# A nanobody against the C-terminal surface of a response regulator

The binder covers a surface made of one helix, the loop that follows it and the nearby end of the target chain. The target is a two-component system response regulator from the FCB group of bacteria, and its sequence may represent just one domain.

Target sequence: MSDSSTLSEHDFQLSAQGQMNDGFDLDTYNLDEVERIIIEKVLKNNRGNVSKAASELGLTRTSLYRRLEKHGL

Starting nanobody (VHH): QVQLVETGGGLVQAGGSLRLSCAASGSTSSIRAVGWFRQAPGKEREFVATILWRIDGTYYADSVKGRFTISRDNGKNMVYLQMHSLKPEDTAIYYCAAALRYTVENIDEYDYWGQGTQVTVSS

Numbering runs sequentially along each chain and follows no antibody scheme. Every structure and binding outcome here is a computational prediction, not a measurement.

The target's helix presents E40, L43 and K44, its loop R47 and G48, and its tail G72 and L73. In the starting binder, R32 of CDR1 rests against target L73 and hydrogen-bonds to its backbone. In CDR2, I55 lies on the helix, while Y59 hydrogen-bonds to the backbone of K44 and leans on R47. In CDR3, Y102 meets G48 and L73, V104 touches R47, and E105 forms a salt bridge with R47.

Each candidate is made from the running best, initially the starting design, and compared with it. Replacements are always in the binder and carry forward only when a candidate becomes the running best.

## CDR2 across the helix and tail

L52V+R54K is likely a setback. In CDR2, L52 grazes target R47 and G48, which the shorter valine no longer steadily reaches. K54 brushes G72 and L73 much as arginine does, but not E40. Elsewhere, binder I55 trades L43 for L73, Y102 loses L73, and Y59 gains G48 but loses its hydrogen bond. Binder K65 also approaches the like-charged R47, so the cost may be spread across the interface.

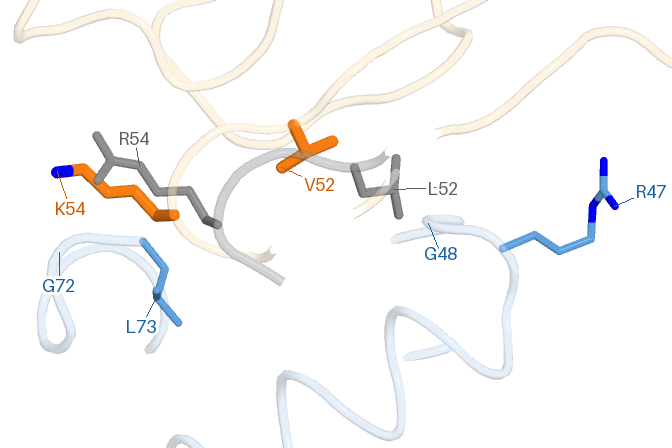
L52V and R54K near target R47, G48, G72 and L73, with old side chains gray, new ones orange and target residues blue. Dashes in these pictures mark polar contacts in a single prediction; the text counts only contacts that most of the models share.

Upon R54I+I55E, the complex is predicted to form less readily. I54 takes over the contacts with target E40, L43 and K44 that I55 gives up. E55 makes a backbone hydrogen bond to E40 but also brings negative charge close to it. That repulsion plausibly outweighs the new bond.

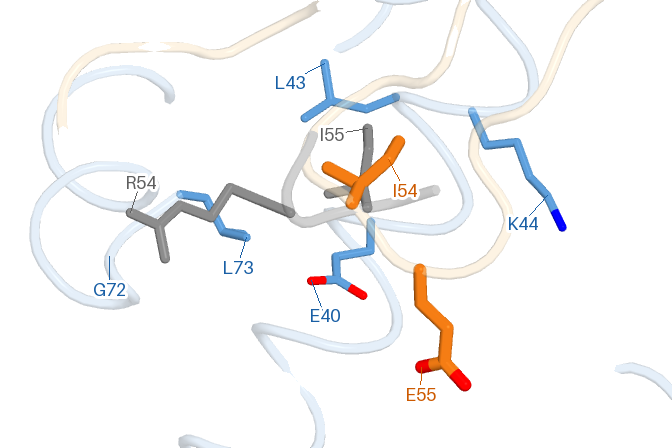
R54I and I55E near target E40, L43, K44, G72 and L73.

As far as binding the target goes, I55Y+Y59D is predicted to be severely detrimental. No reliable pose emerges, so only the old contacts can guide interpretation. Tyrosine puts a hydroxyl into the partly nonpolar helix site held by I55. Aspartate lacks the ring and reach with which Y59 engages target R47 and K44. Either could be responsible.

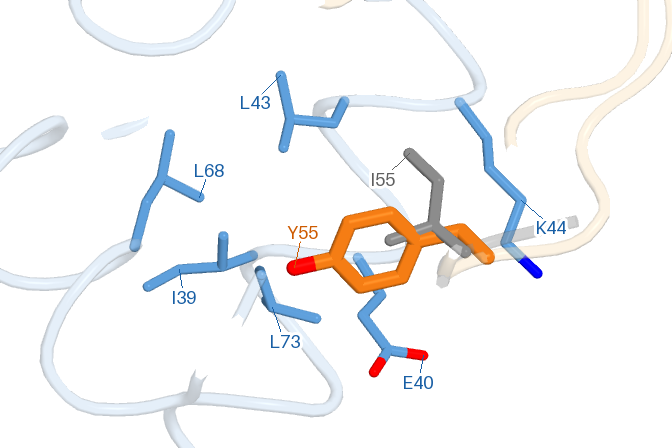
I55Y laid onto the earlier pose, with target I39, E40, L43, K44, L68 and L73.

R54N+I107A is likely a step backward. N54 turns arginine's glancing contacts into a hydrogen bond to the backbone of target G72 and packing against L73. Position 107 in CDR3 has no steady target contact either way. The contacts do not explain the loss, though removing the isoleucine might unsettle CDR3.

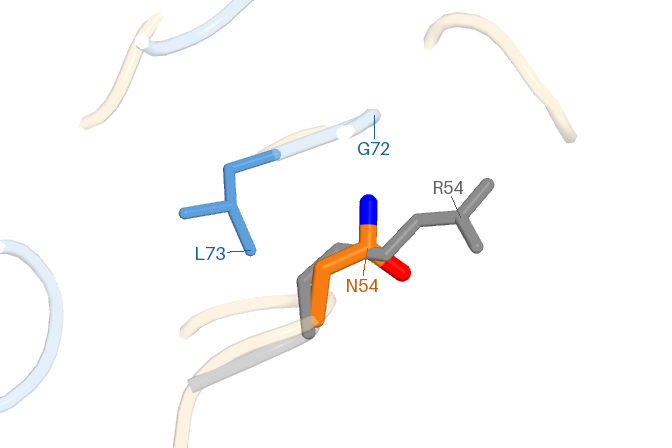
R54N beside target G72 and L73.

Upon R54W+Y59Q, the complex is expected to form far less readily, and its pose is uncertain. Tryptophan adds rigid bulk where R54 only skims the target. Glutamine can hydrogen-bond, but cannot offer target R47 the flat face of Y59, which may be the greater loss.

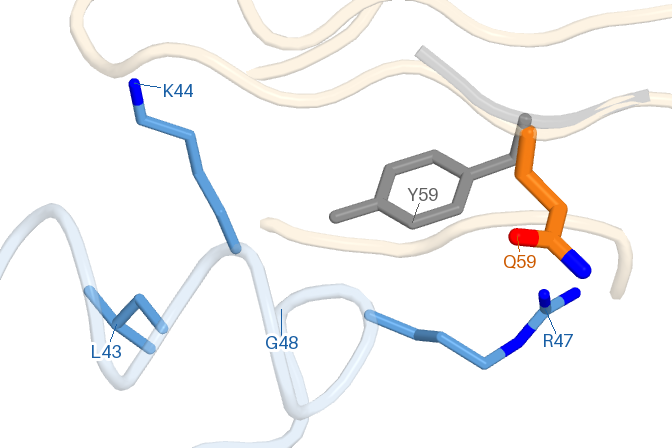
Y59Q laid onto the earlier pose, with target L43, K44, R47 and G48.

For predicted binding, L52F+R54N is beneficial, and this candidate becomes the running best. F52 sits against target R47 and G48, which leucine only grazes. N54 again bonds to the G72 backbone and contacts L73. Because R54N also appears in a losing pair, the phenylalanine is the likelier source of the gain, though neither is tested alone. A ring suits glycine, whose lack of a side chain leaves the backbone accessible.

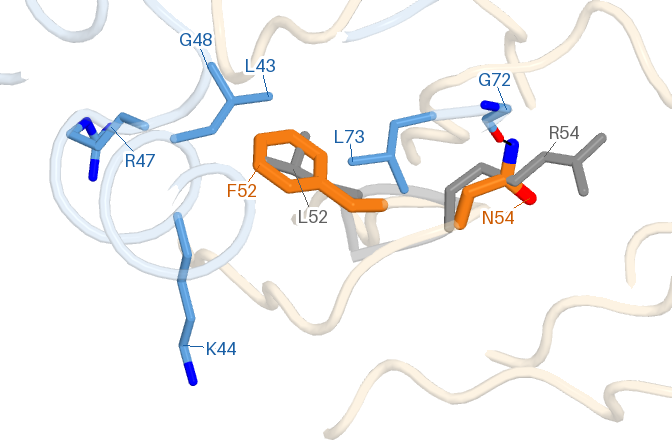
L52F and R54N near target L43, K44, R47, G48, G72 and L73.

## Contacts with L73 and R47

R32S+I55T is likely a major setback, with no dependable pose. Serine is probably too short to reproduce the packing and hydrogen bond of R32 at target L73. Threonine is smaller and more polar than I55, which in the running best covers E40, L43 and L73. Both replacements remove carbon surface from around the target's last leucine.

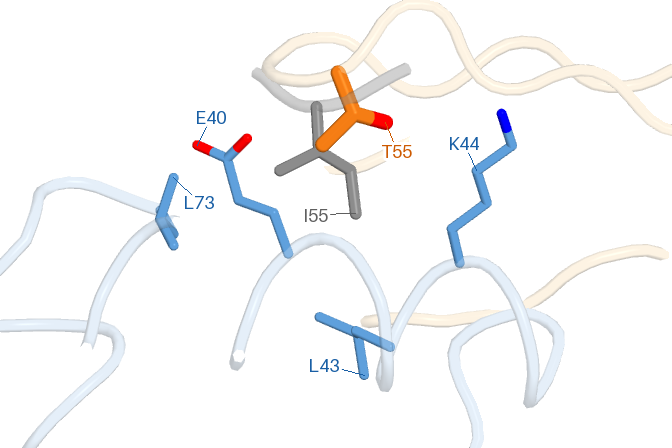
I55T laid onto the earlier pose, with target E40, L43, K44 and L73.

Upon Y59R+E105L, the modelled complex forms much less readily, and the binder cannot be placed with confidence. Both original residues engage target R47. Leucine cannot keep the salt bridge of E105, and arginine puts positive charge where Y59 lies beside K44 and R47. Together they probably turn attraction into repulsion.

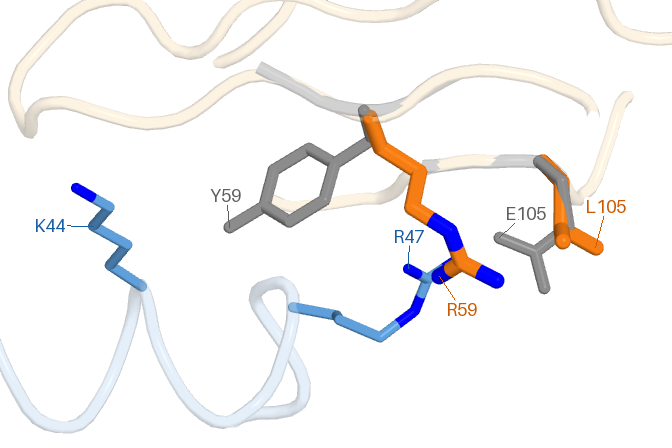
Y59R and E105L laid onto the earlier pose, with target K44 and R47.

Where binding is concerned, N54M+E105W is predicted to be highly detrimental and yields no trustworthy pose. Methionine lacks the amide of N54, which bonds to target G72, and tryptophan cannot pair charges with R47. This second large loss involving E105 suggests that its salt bridge matters, although each comes with another replacement.

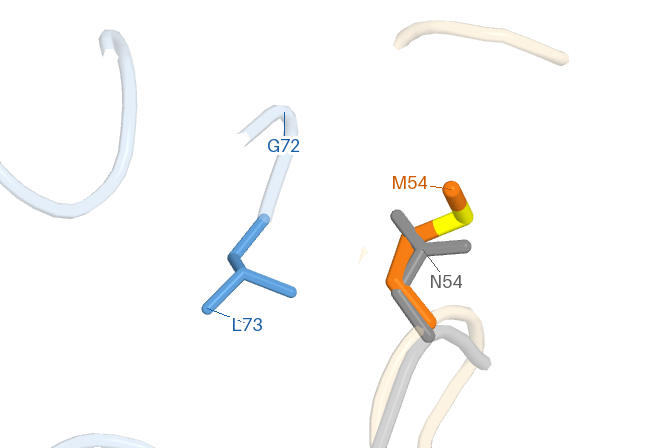
N54M beside target G72 and L73.

## The flank beside K44

D56S+Y59I is likely a large setback, and the binding mode is unresolved. D56 in CDR2 only brushes target K44, but serine removes a complementary charge there. Isoleucine has neither the hydroxyl nor the ring of Y59, so the hydrogen bond to K44 and the contact with R47 are both at risk.

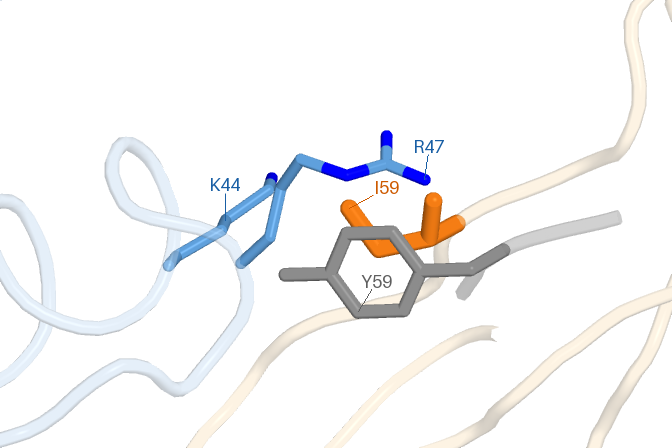
Y59I beside target K44 and R47.

Upon G57R+T103L, the complex is predicted to form far less readily, with no convincing pose. G57 in CDR2 lightly touches target K44, and T103 in CDR3 lightly touches R47. Such faint contacts explain little. Arginine may crowd or repel K44, or the loop may need the backbone freedom of glycine.

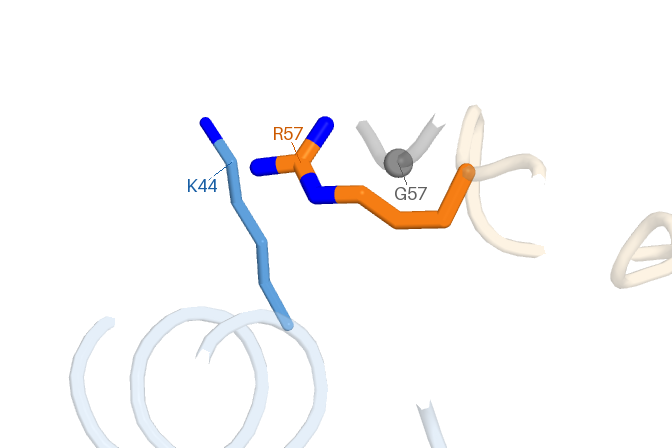
G57R beside target K44.

In terms of computed binding, F52M+G57K is strongly detrimental and leaves the pose in doubt. A flexible methionine replaces the ring lying on target R47 and G48. Lysine again puts a long, positive side chain next to target K44, so the suspected problem at position 57 could recur.

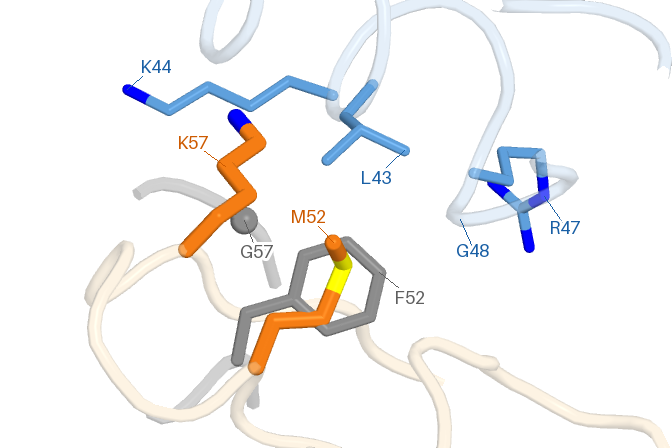
F52M and G57K near target L43, K44, R47 and G48.

## Side-chain shape over L43 and G48

F52I+I55L is likely a severe setback, without a credible pose. Both positions stay hydrophobic, so shape is the probable issue. Isoleucine lacks the flat face that F52 presents to target R47 and G48. Leucine branches differently from I55 and may fit E40, L43 and L73 less well.

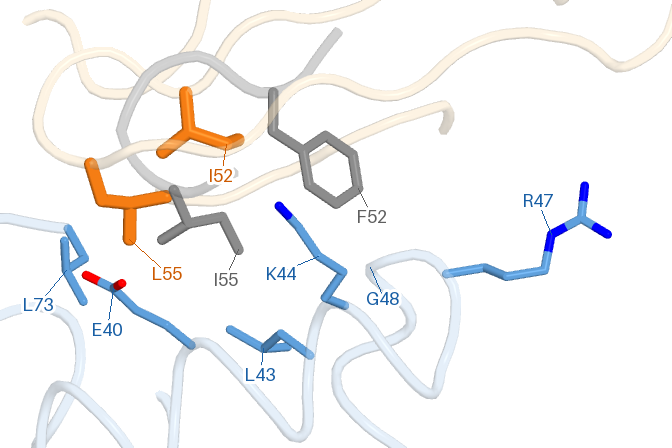
F52I and I55L near target E40, L43, K44, R47, G48 and L73.

Upon I55F+Y110F, the complex is predicted to form more readily, making this the running best. F55 keeps the contacts with target E40, L43 and L73 and extends to K44. Binder D56 gains a salt bridge with K44, while F52 loses R47. Position 110 in CDR3 makes no steady contact before or after. Broader nonpolar coverage by F55 is the natural explanation, though an indirect effect of F110 remains possible.

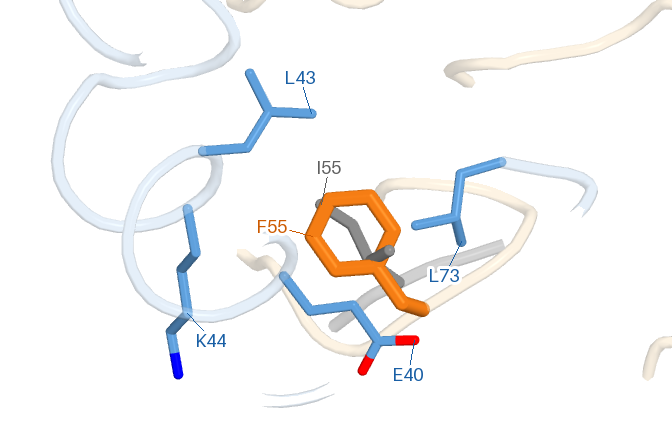
I55F near target E40, L43, K44 and L73.

As far as binding goes, G57I+V104Q is predicted to be very detrimental. The binder shifts, with I57 now against target L43, K44 and G48. Q104 trades valine's packing against R47 for a hydrogen bond to its backbone and contacts with G48 and N49. Binder F55 reaches L68, and R101 and Y102 reach Y65. These gains apparently cannot repay the loss of the D56 salt bridge and of Y59's hold on K44 and R47.

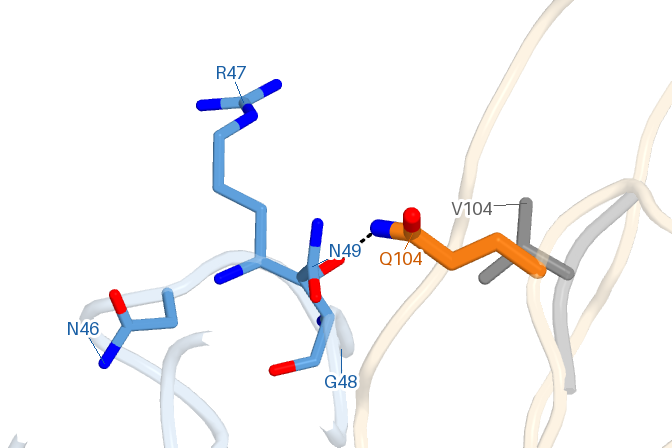
V104Q with the old binder laid onto the new pose, near target N46, R47, G48 and N49.

## Around the tail and the loop

R32V+Y102S is likely a major step backward, and no clear pose is found. In the running best, R32 rests on target L73, and Y102 spans L43, G48 and L73. Both replacements are much shorter and probably leave this nonpolar patch poorly covered.

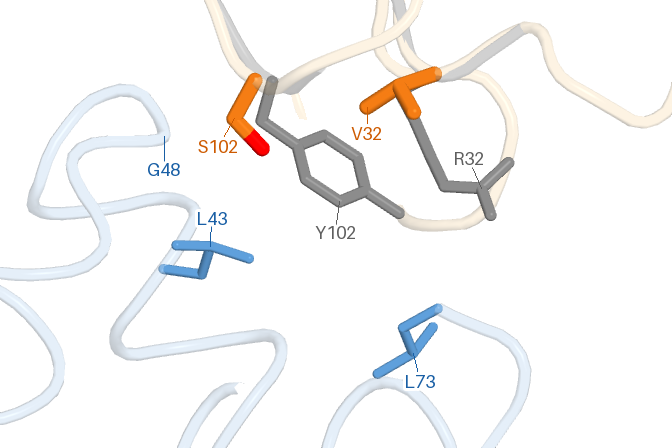
R32V and Y102S laid onto the earlier pose, with target L43, G48 and L73.

Upon F52L+Y59I, the complex is expected to form much less readily, again without a reliable pose. Leucine replaces the ring on target G48, and isoleucine replaces the tyrosine at K44 and R47. The starting design holds a defined pose with L52, whereas both candidates containing I59 lose theirs, so suspicion falls mainly on Y59I.

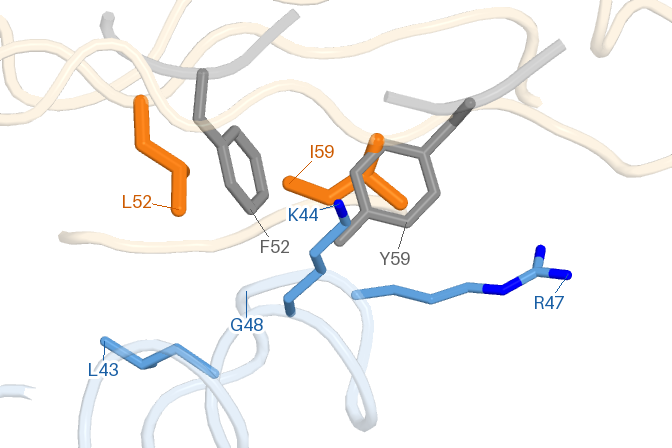
F52L and Y59I near target L43, K44, R47 and G48.

With respect to binding, A33S+N54K is predicted to be beneficial and gives a new running best. Position 33 in CDR1 has no steady target contact in either form. N54 by now only skims target G72 and L73, whereas K54 lies against L73, presumably through its long carbon chain. K54 also occurs in the losing L52V+R54K, so its value may depend on its neighbors, and S33 could contribute indirectly.

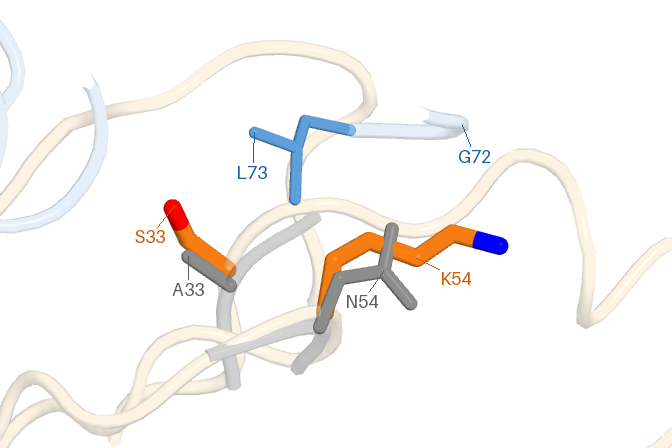
A33S and N54K near target G72 and L73.

K54Y+Y59W is likely a large setback. Y54 keeps the contact with target L73, and W59 still lies against K44 and R47. However, the hydrogen bond from position 59 to the K44 backbone disappears, and binder F52 loses G48. This suggests that an aromatic ring alone is insufficient at 59, although Y54 may share the blame.

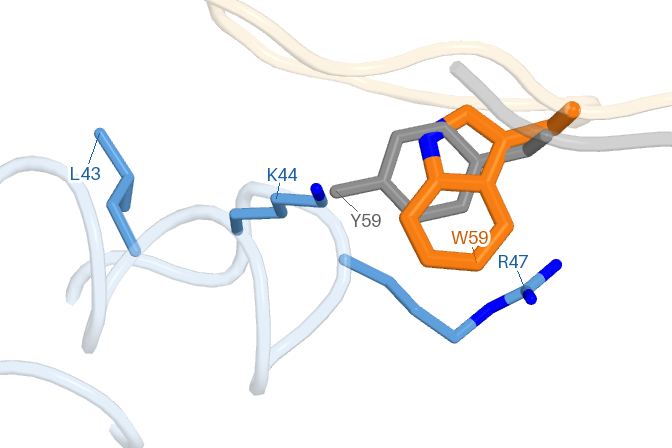
Y59W near target L43, K44 and R47.

## The interface as a whole

The best design overall carries A33S+L52F+R54K+I55F+Y110F. It is predicted to bind far better than the starting design, and its interface is modelled with confidence.

Final sequence: QVQLVETGGGLVQAGGSLRLSCAASGSTSSIRSVGWFRQAPGKEREFVATIFWKFDGTYYADSVKGRFTISRDNGKNMVYLQMHSLKPEDTAIYYCAAALRYTVENIDEFDYWGQGTQVTVSS

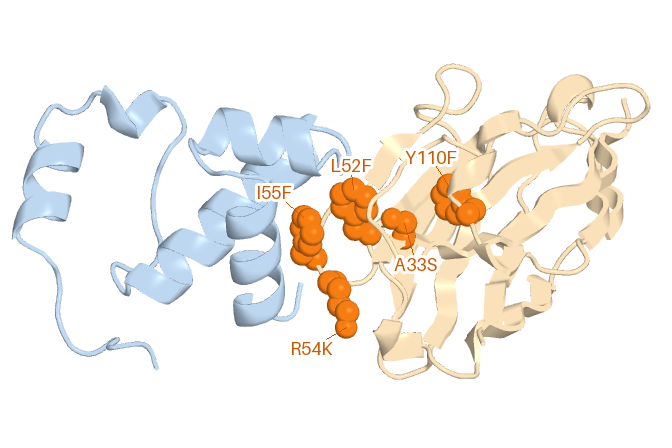
The final complex, with the target pale blue, the binder pale orange and side chains that differ from the start as orange spheres.

The predictions favor broad, flat side chains over the target's nonpolar patch. Binder F55 covers E40, L43, K44 and L73, F52 lies on G48, and Y102 spans L43, G48 and L73. The long side chains of R32 and K54 add contact with L73.

At the target's basic edge, the predictions favor binder acids, with D56 opposite K44 and E105 opposite R47, where V104 also rests. Tyrosine is preferred at 59, combining packing with a hydrogen bond to the K44 backbone. Every candidate that replaces Y59, E105 or G57 fares far worse, though always with a second replacement present.

On this paired evidence, the predictions argue against negative charge facing target E40, positive charge facing K44 or R47, and bulk at binder position 57. They also disfavor shrinking the side chains over L43, G48 and L73, or gaining new contacts at the expense of the hold on K44 and R47.